Antibody Mutations Against a Viroplasmin Family Protein

The target is a viroplasmin family protein from Vibrionaceae, possibly a single domain: MAKKKCAAHVVVQGHKPGVYTNFGDVKVQIDGYKGKVNWGCGSVVEAEQQYHAICAWRCSSPENKAEKLTLDKAKKIVASILG

The starting binder is an antibody Fv: VH: EVQLVESGGGLVQPGGSLRLSCAASGFTFSDYNMNWVRQAPGKGLEWVGEIRYEHADYTTHYAESVKGRFTISRDDSKNSLYLQMNSLKTEDTAVYYCARFTYGVVYFGGSYATQDPWGQGTTVTVSS VL: DIVMTQTPLSLSVTPGQPASISCKSSQSLVSYSGYNYLNWVLQKPGQSPQRLIYEASNRDSGVPDRFSGSGSGTDFTLKISRVEAEDVGVYYCMQYLSPYTFGQGTKLEIK

Co-folded model of the target and the binder:
């Protein structure tokens, strides 16, 4: 089974959403948070691009801004926008 | 009370080897990337290298000045970071610090202001 | 490597007066989302370095509000509105976009 290399992490739903490079910092954002959505990326640049895609999607309509995402839907949004 | 304590510094001849240790406490060491930084006498800070945590496959990166000569490793079961220094040169003379660098992009500011702890440093002197 | 250039390299300041330190990077440090990969670090005499400012403008816990960071992209500034005796030491800017590089340092002294 191939190991996933994670140079950075995206937190889409958590206490303080953003991009992080230490999992200890990610844990602070997702521990005790109902509906957490986060994933690893191979680079900081990739993580920021993916996080920005979610932000842009949320700003495209009031319905999107309010939606609680699942991991699967969040990743589909990123793929749709980035291509 | 996050603490990082370096040890293993000393006097060594050019071409020699030395292994530095950094004992970590007060945080979940295995969840963090770790760094070595050095400071030559009367000079500024120079980043030496990093080792990433387990889920980043312990990937290492090094400053060009030490690449091929220095190896960073860690033992998460002992909360310890290591720097193996081989083929030492007089320009490697410095105080060596271990450090945990925290960073993140936080869109609302906030509690992410966890400290970037540094150790007290251990002195390496490379001299004939 | 991203080169970080600080000016001045030395400051001598009367207590109560302001101080300003410039840091310039050879490449933009601004993220895709507008945040800057720049920290300010202080090394007080005889002590280990410690972070003061993260992401260009955010003070660490316990850092007095007389310290402020500003700037974006390639040009950054650390200001101390009223220098106190405890502020002496060497100030470094540090980029963390591509792994890490420090500026040369700015030594702050009280005259």
């Amino acid at each position: 089974m191939a190991k996933k290399k994670c140079a950075a992490h995206v937190v889409v739903q958590g206490h303080k959403p953003g991009v992080y490079t230490n999992f200890g910092d990610v844990k602070v954002q997702i521990d005790g948070y109902k509906g957490k959505v986060n994933w690893g990326c191979g680079s900081v640049v990739e993580a920021e691009q993916q996080y920005h895609a979610i932000c842009a999607w949320r700003c495209s309509s009031p319905e999107n801004k309010a939606e609680k995402l699942t991991l699967d839907k969040a990743k589909k949004i990123v793929a749709s926008i980035l291509g | 009370e996050v603490q990082l304590v370096e040890s293993g510094g000393g006097l060594v001849q050019p071409g020699g080897s030395l292994r530095l240790s950094c004992a970590a406490s007060g945080f979940t060491f295995s969840d963090y990337n770790m760094n070595w930084v050095r400071q030559a006498p009367g000079k500024g800070l120079e980043w030496v290298g990093e080792i990433r945590y387990e889920h980043a496959d312990y990937t290492t990166h090094y400053a060009e000045s030490v690449k091929g000569r220095f190896t960073i490793s860690r033992d998460d079961s002992k909360n310890s970071l290591y720097l193996q220094m081989n083929s030492l040169k007089t320009e490697d003379t410095a105080v060596y610090y271990c450090a945990r660098f925290t960073y993140g992009v936080v869109y609302f500011g906030g509690s992410y202001a966890t400290q970037d702890p540094w150790g007290q440093g251990t002195t390496v002197t490379v001299s004939s | 490597d991203i080169v970080m250039t600080q000016t001045p390299l030395s400051l001598s300041v009367t207590p109560g007066q302001p101080a300003s330190i410039s840091c310039k990077s050879s490449q933009s440090l601004v993220s895709y989302s507008g945040y800057n990969y720049l920290n300010w670090v202080l090394q007080k005499p005889g002590q280990s370095p410690q972070r003061l400012i993260y992401e260009a403008s955010n003070r660490d816990s316990g850092v007095p509000d007389r310290f402020s960071g500003s700037g974006s992209g390639t040009d950054f500034t650390l200001k101390i509105s009223r220098v106190e005796a405890e502020d002496v030491g060497v100030y470094y800017c540090m980029q963390y976009l591509s792994p890490y590089t420090f500026g040369q340092g700015t030594k702050l002294e009280i005259k």

The site centers on target residues K16 to D25, which run from a loop through a short strand and another loop into a helix. It is flanked by K3 to H9 and by a helical face bearing V44, E48, Y51 and H52. Binder residues are labelled heavy or light, and numbering is sequential along each chain. All structures and binding effects here are computed rather than measured, and may be mistaken.

Problem 1. How does heavy Y32K/light S31R compare with the start?

Solution. It ranks worse, so the start remains the running best. Heavy Y32 rests against target N22 and G24, while light S31 grazes target E48. The variant cannot be placed reliably, so contacts cannot explain the result.

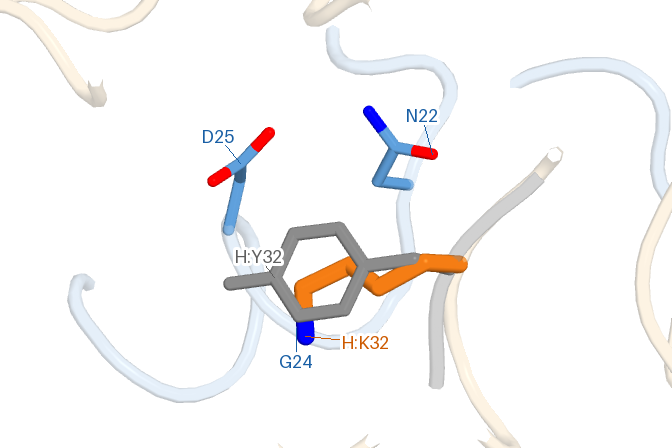
Heavy Y32K overlaid on the earlier pose, with the old side chain gray, the new one orange and target N22, G24 and D25 blue. These views use one predicted model apiece and draw its polar contacts as dashes; only those that persist from model to model count as bonds in the text.

Problem 2. What does heavy G110V do?

Solution. Predicted affinity falls. The glycine has no lasting target contact, and the variant's pose is uncertain. Branched valine may restrict a backbone shape that CDR-H3 needs.

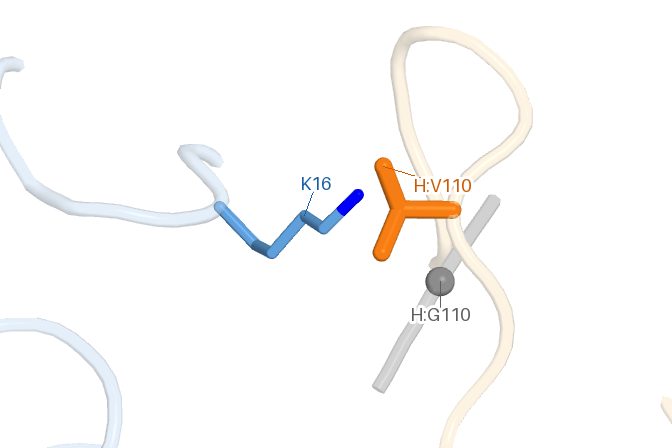
Heavy G110V overlaid on the earlier pose, with target K16.

Problem 3. How does heavy Y103T fare?

Solution. Predicted binding is improved, and this becomes the running best. Tyrosine lies against target T21 and V44, whereas threonine only brushes T21 and D25. Some packing is lost elsewhere, but heavy Y32, T102 and F108 gain contacts with target G24, D25 and Y51, respectively. The smaller residue may let the loop settle differently.

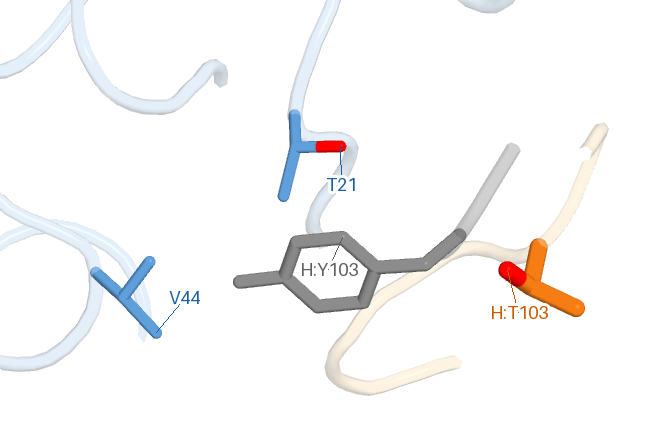
Heavy Y103T with target T21 and V44.

Problem 4. What follows from heavy Y107I/light Y37N?

Solution. The pair is predicted to weaken binding and is dropped. Heavy 107 shifts its packing from target Y20 to Y51, and the shorter light N37 loses tyrosine's hydrogen bond to target E48. Either change could be responsible.

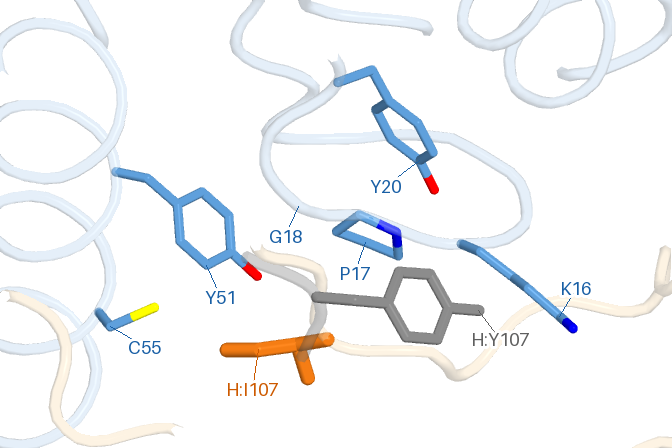
Heavy Y107I with target G18, Y20 and Y51.

Problem 5. Where does heavy Y53D/T114P rank?

Solution. It ranks better and is carried forward. Aspartate gives up tyrosine's hydrogen bond to target H9 and most of its contact with N22 and F23, while proline just reaches target D25, which threonine does not steadily touch. Heavy H55 now packs against target F23, and heavy D31 against target G24 and K27. Extra room or a stiffer CDR-H3 could account for the gain.

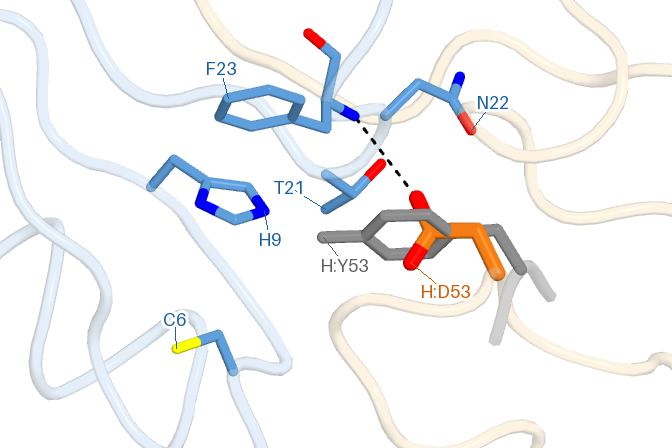
Heavy Y53D with target H9, N22 and F23.

Problem 6. What is the effect of heavy R52K/Y112F?

Solution. Predicted binding is essentially unchanged, and the running best stays. Lysine loses arginine's hydrogen bond to the target A7 backbone. Phenylalanine loses the hydroxyl bond to target D25 but keeps the ring's contacts with K16, Y20, D25 and V28. Neither bond appears essential.

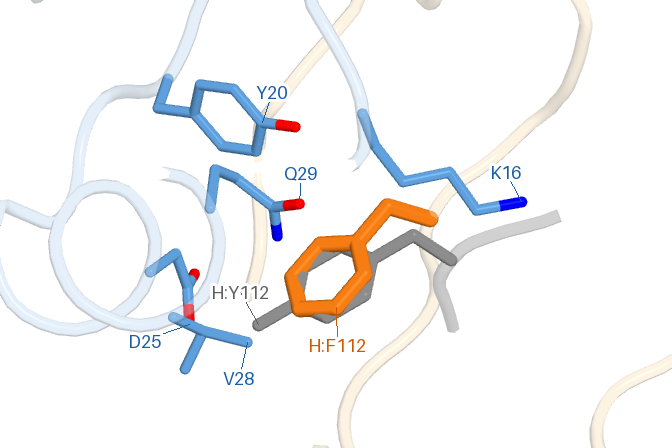
Heavy Y112F with target K16, Y20, D25 and V28.

Problem 7. What happens with heavy N33M?

Solution. Predicted binding is reduced. Asparagine's amide hydrogen-bonds to target N22 and the T21 backbone, whereas methionine retains only the bond from its own backbone to N22. This spot seems to need a short polar side chain.

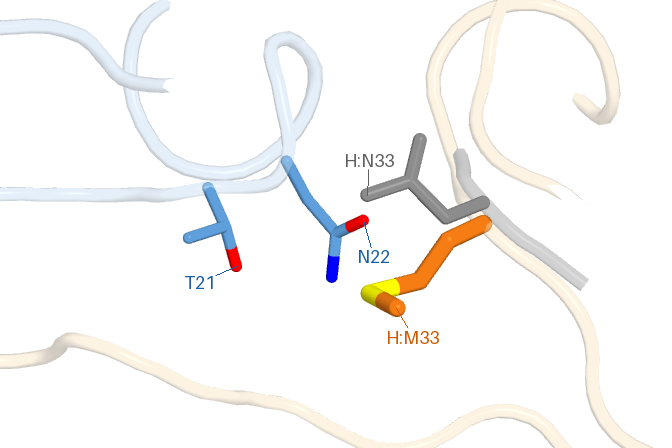
Heavy N33M with target T21 and N22.

Problem 8. How does heavy Y32K/light S31T fare?

Solution. It ranks far worse. Light T31 preserves serine's bond to target E48, but heavy K32 only skims target N22 and G24, where the ring sat. Backbone bonds to target F23, C6 and E48 also vanish. Losing the ring is the likelier cause, though it is not tested alone.

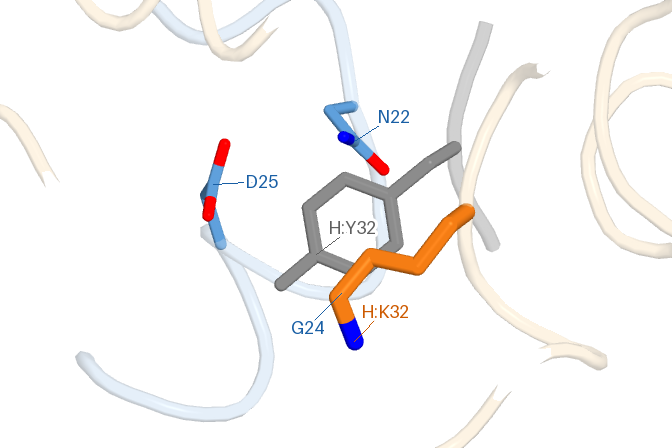
Heavy Y32K with target N22, G24 and D25.

Problem 9. What does heavy H55Y/P114G do?

Solution. Predicted affinity falls. Tyrosine keeps histidine's backbone bond to target C6 and its contact with F23, and also reaches H9. Glycine loses proline's faint contact with target D25 and may loosen the loop, but this round cannot separate the two mutations.

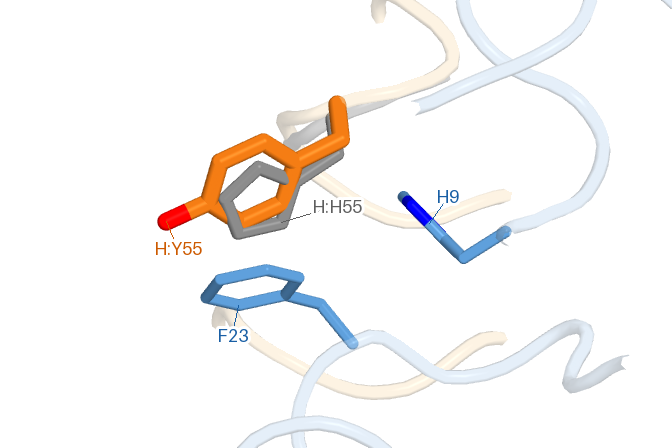
Heavy H55Y with target H9 and F23.

Problem 10. Where does heavy D31I/H55E rank?

Solution. It ranks far worse than the running best. Isoleucine cannot form aspartate's salt bridge with target K27, and the backbone bond to F23 goes too. Glutamate still touches target F23 but loses the backbone pairing with C6. Both losses plausibly contribute.

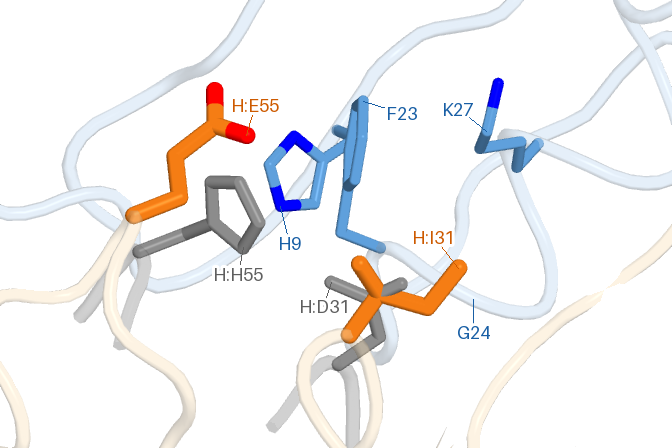
Heavy D31I/H55E with target H9, F23, G24 and K27.

Problem 11. What about heavy H55Y alone?

Solution. Predicted binding is about the same, so histidine stays. Either ring lies against target F23 with the backbone bond to C6 intact. This points to heavy P114G as the costly mutation in round 9.

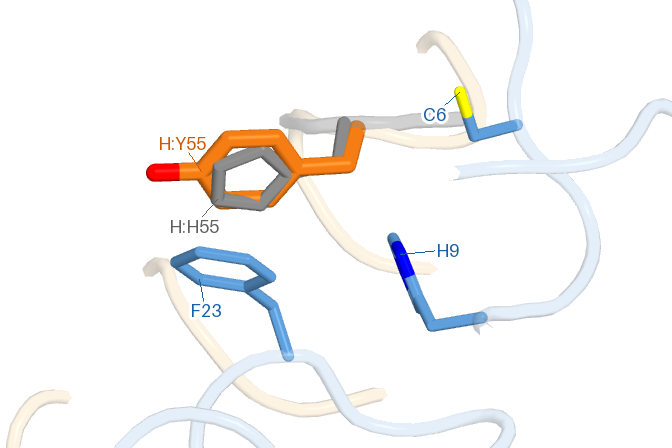
Heavy H55Y with target C6, H9 and F23.

Problem 12. What follows from heavy D57Q/light Y37N?

Solution. The pair ranks about level and is not kept. Glutamine leans on target K5 as aspartate does. Light N37 loses tyrosine's contacts with target V44 and E48, but light S33 picks up a bond to that glutamate, perhaps compensating.

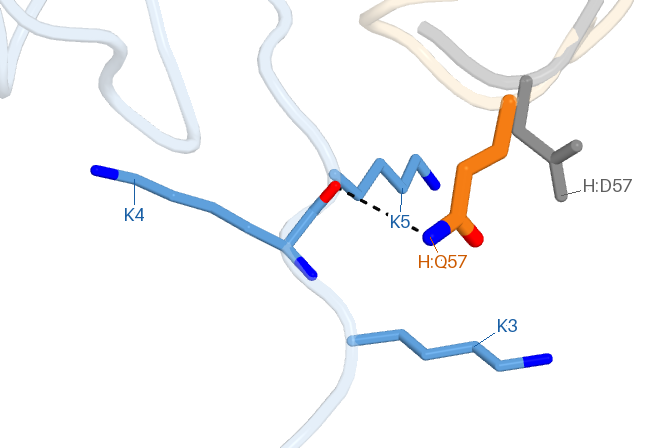
Heavy D57Q with target K3, K4 and K5.

Problem 13. How does heavy A56K fare?

Solution. Predicted affinity falls sharply. Alanine sits just within reach of target K5 and C6, and the variant has no dependable pose. A long, positive side chain may be crowded here or repelled by target K3, K4 and K5.

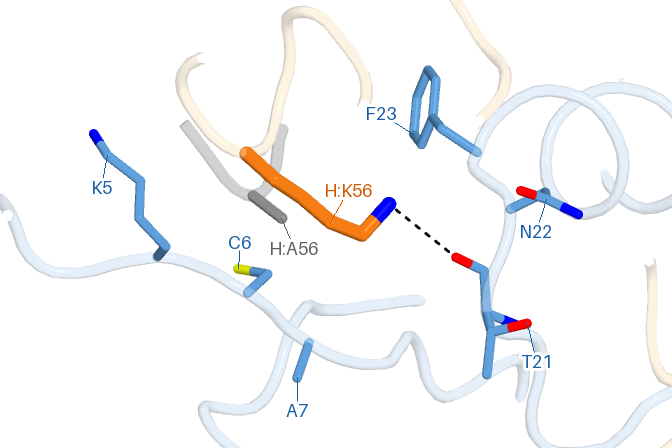
Heavy A56K with target K5, C6 and A7.

Problem 14. What is the effect of heavy Y32R/light Y32F?

Solution. Predicted binding is greatly reduced. Arginine gains a salt bridge with target D25 but loses tyrosine's packing against G24. Phenylalanine still touches target E48, yet loses the backbone bond to it and the contacts with Q49 and H52. The new charge pair apparently cannot offset these losses.

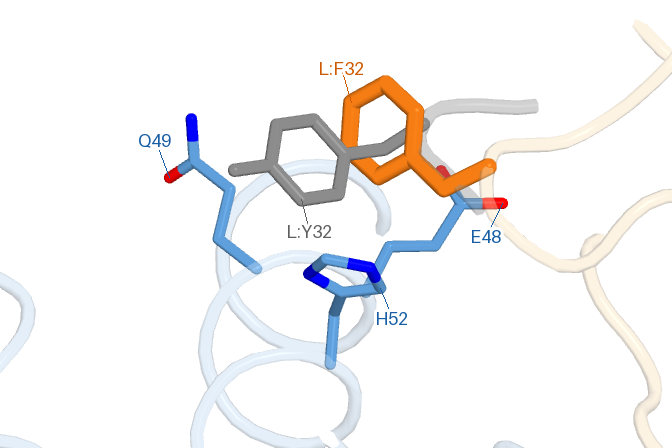
Light Y32F with target E48, Q49 and H52.

Problem 15. What does heavy D57T/F101I do?

Solution. It is predicted to weaken binding. Threonine maintains the contact with target K5, but isoleucine loses phenylalanine's backbone bond to target N22, and heavy S111 loses its bond to target K16. The aromatic ring may help hold CDR-H3 in shape, although neither mutation is isolated.

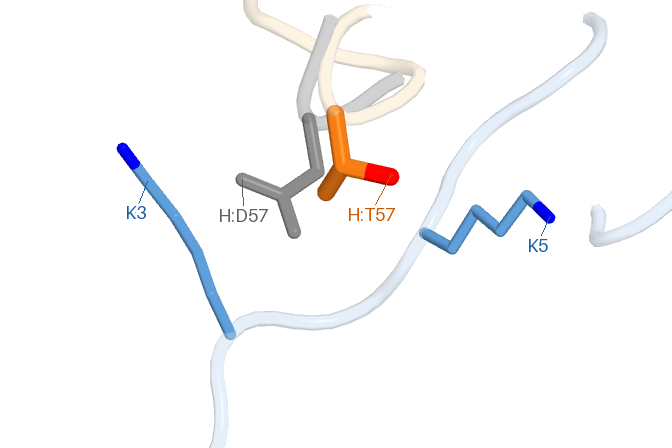
Heavy D57T with target K3 and K5.

Problem 16. What happens with heavy T103Y/G104A?

Solution. Predicted affinity rises, giving a new running best. Tyrosine replaces threonine's hydrogen bond to target T21 with a backbone pairing and packs against T21 and V44. Alanine rests on target Y20, which glycine only grazes. Since threonine ranks better in round 3, the value of tyrosine here seems to depend on the surrounding residues.

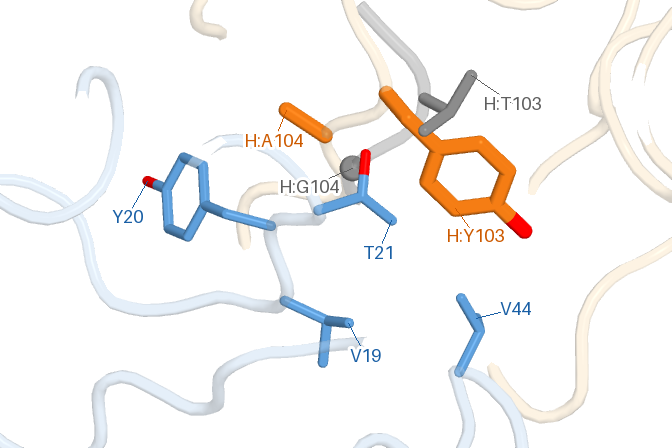
Heavy T103Y/G104A with target V19, Y20, T21 and V44.

Problem 17. Where does heavy D53M/F101P rank?

Solution. It ranks far worse. Methionine trades aspartate's bond to the target F23 backbone for packing against N22 and F23, and heavy R52 loses its bond to target A7. Proline keeps the backbone bond to target N22 but removes a large ring and may strain the loop. The contacts do not settle which matters more.

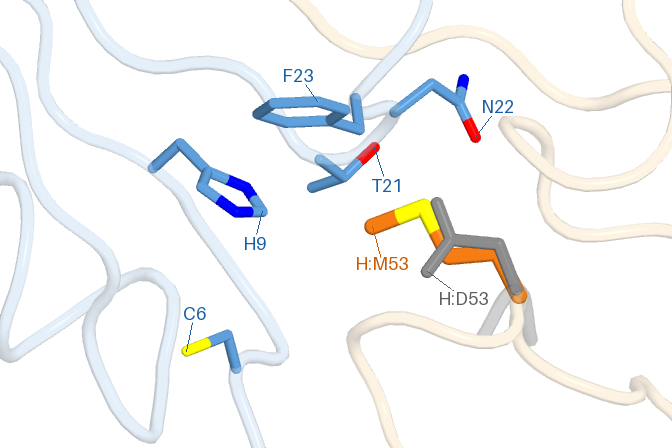
Heavy D53M with target T21, N22 and F23.

The overall best comes from round 16, differs from the start by heavy Y53D/G104A/T114P, and ranks far better than it, with a confidently modelled interface: VH: EVQLVESGGGLVQPGGSLRLSCAASGFTFSDYNMNWVRQAPGKGLEWVGEIRDEHADYTTHYAESVKGRFTISRDDSKNSLYLQMNSLKTEDTAVYYCARFTYAVVYFGGSYAPQDPWGQGTTVTVSS VL: DIVMTQTPLSLSVTPGQPASISCKSSQSLVSYSGYNYLNWVLQKPGQSPQRLIYEASNRDSGVPDRFSGSGSGTDFTLKISRVEAEDVGVYYCMQYLSPYTFGQGTKLEIK

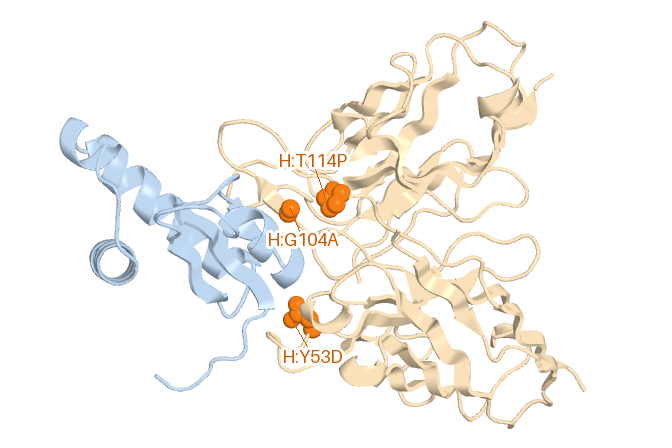
The final complex, with the target pale blue, the binder pale orange and side chains that differ from the start as orange spheres.

The predictions favor a binder that follows the target's backbone from P17 to G24. Heavy Y103, V105 and Y107 pair with that backbone, and small heavy A104 meets target Y20. CDR-H1 does best with an acid at heavy 31 facing target K27, tyrosine at heavy 32 over target N22 and G24, and a short amide at heavy 33. On the flanks, a ring at heavy 55 covers target F23, and light Y32 lies along target E48, Q49 and H52.

The favored design also has a small polar residue at heavy 53 and keeps heavy F101, G110 and P114, probably for loop shape. The predictions argue against lysine at heavy 56, methionine at heavy 33 and valine at heavy 110 and, from paired mutations only, against a positive charge at heavy 32.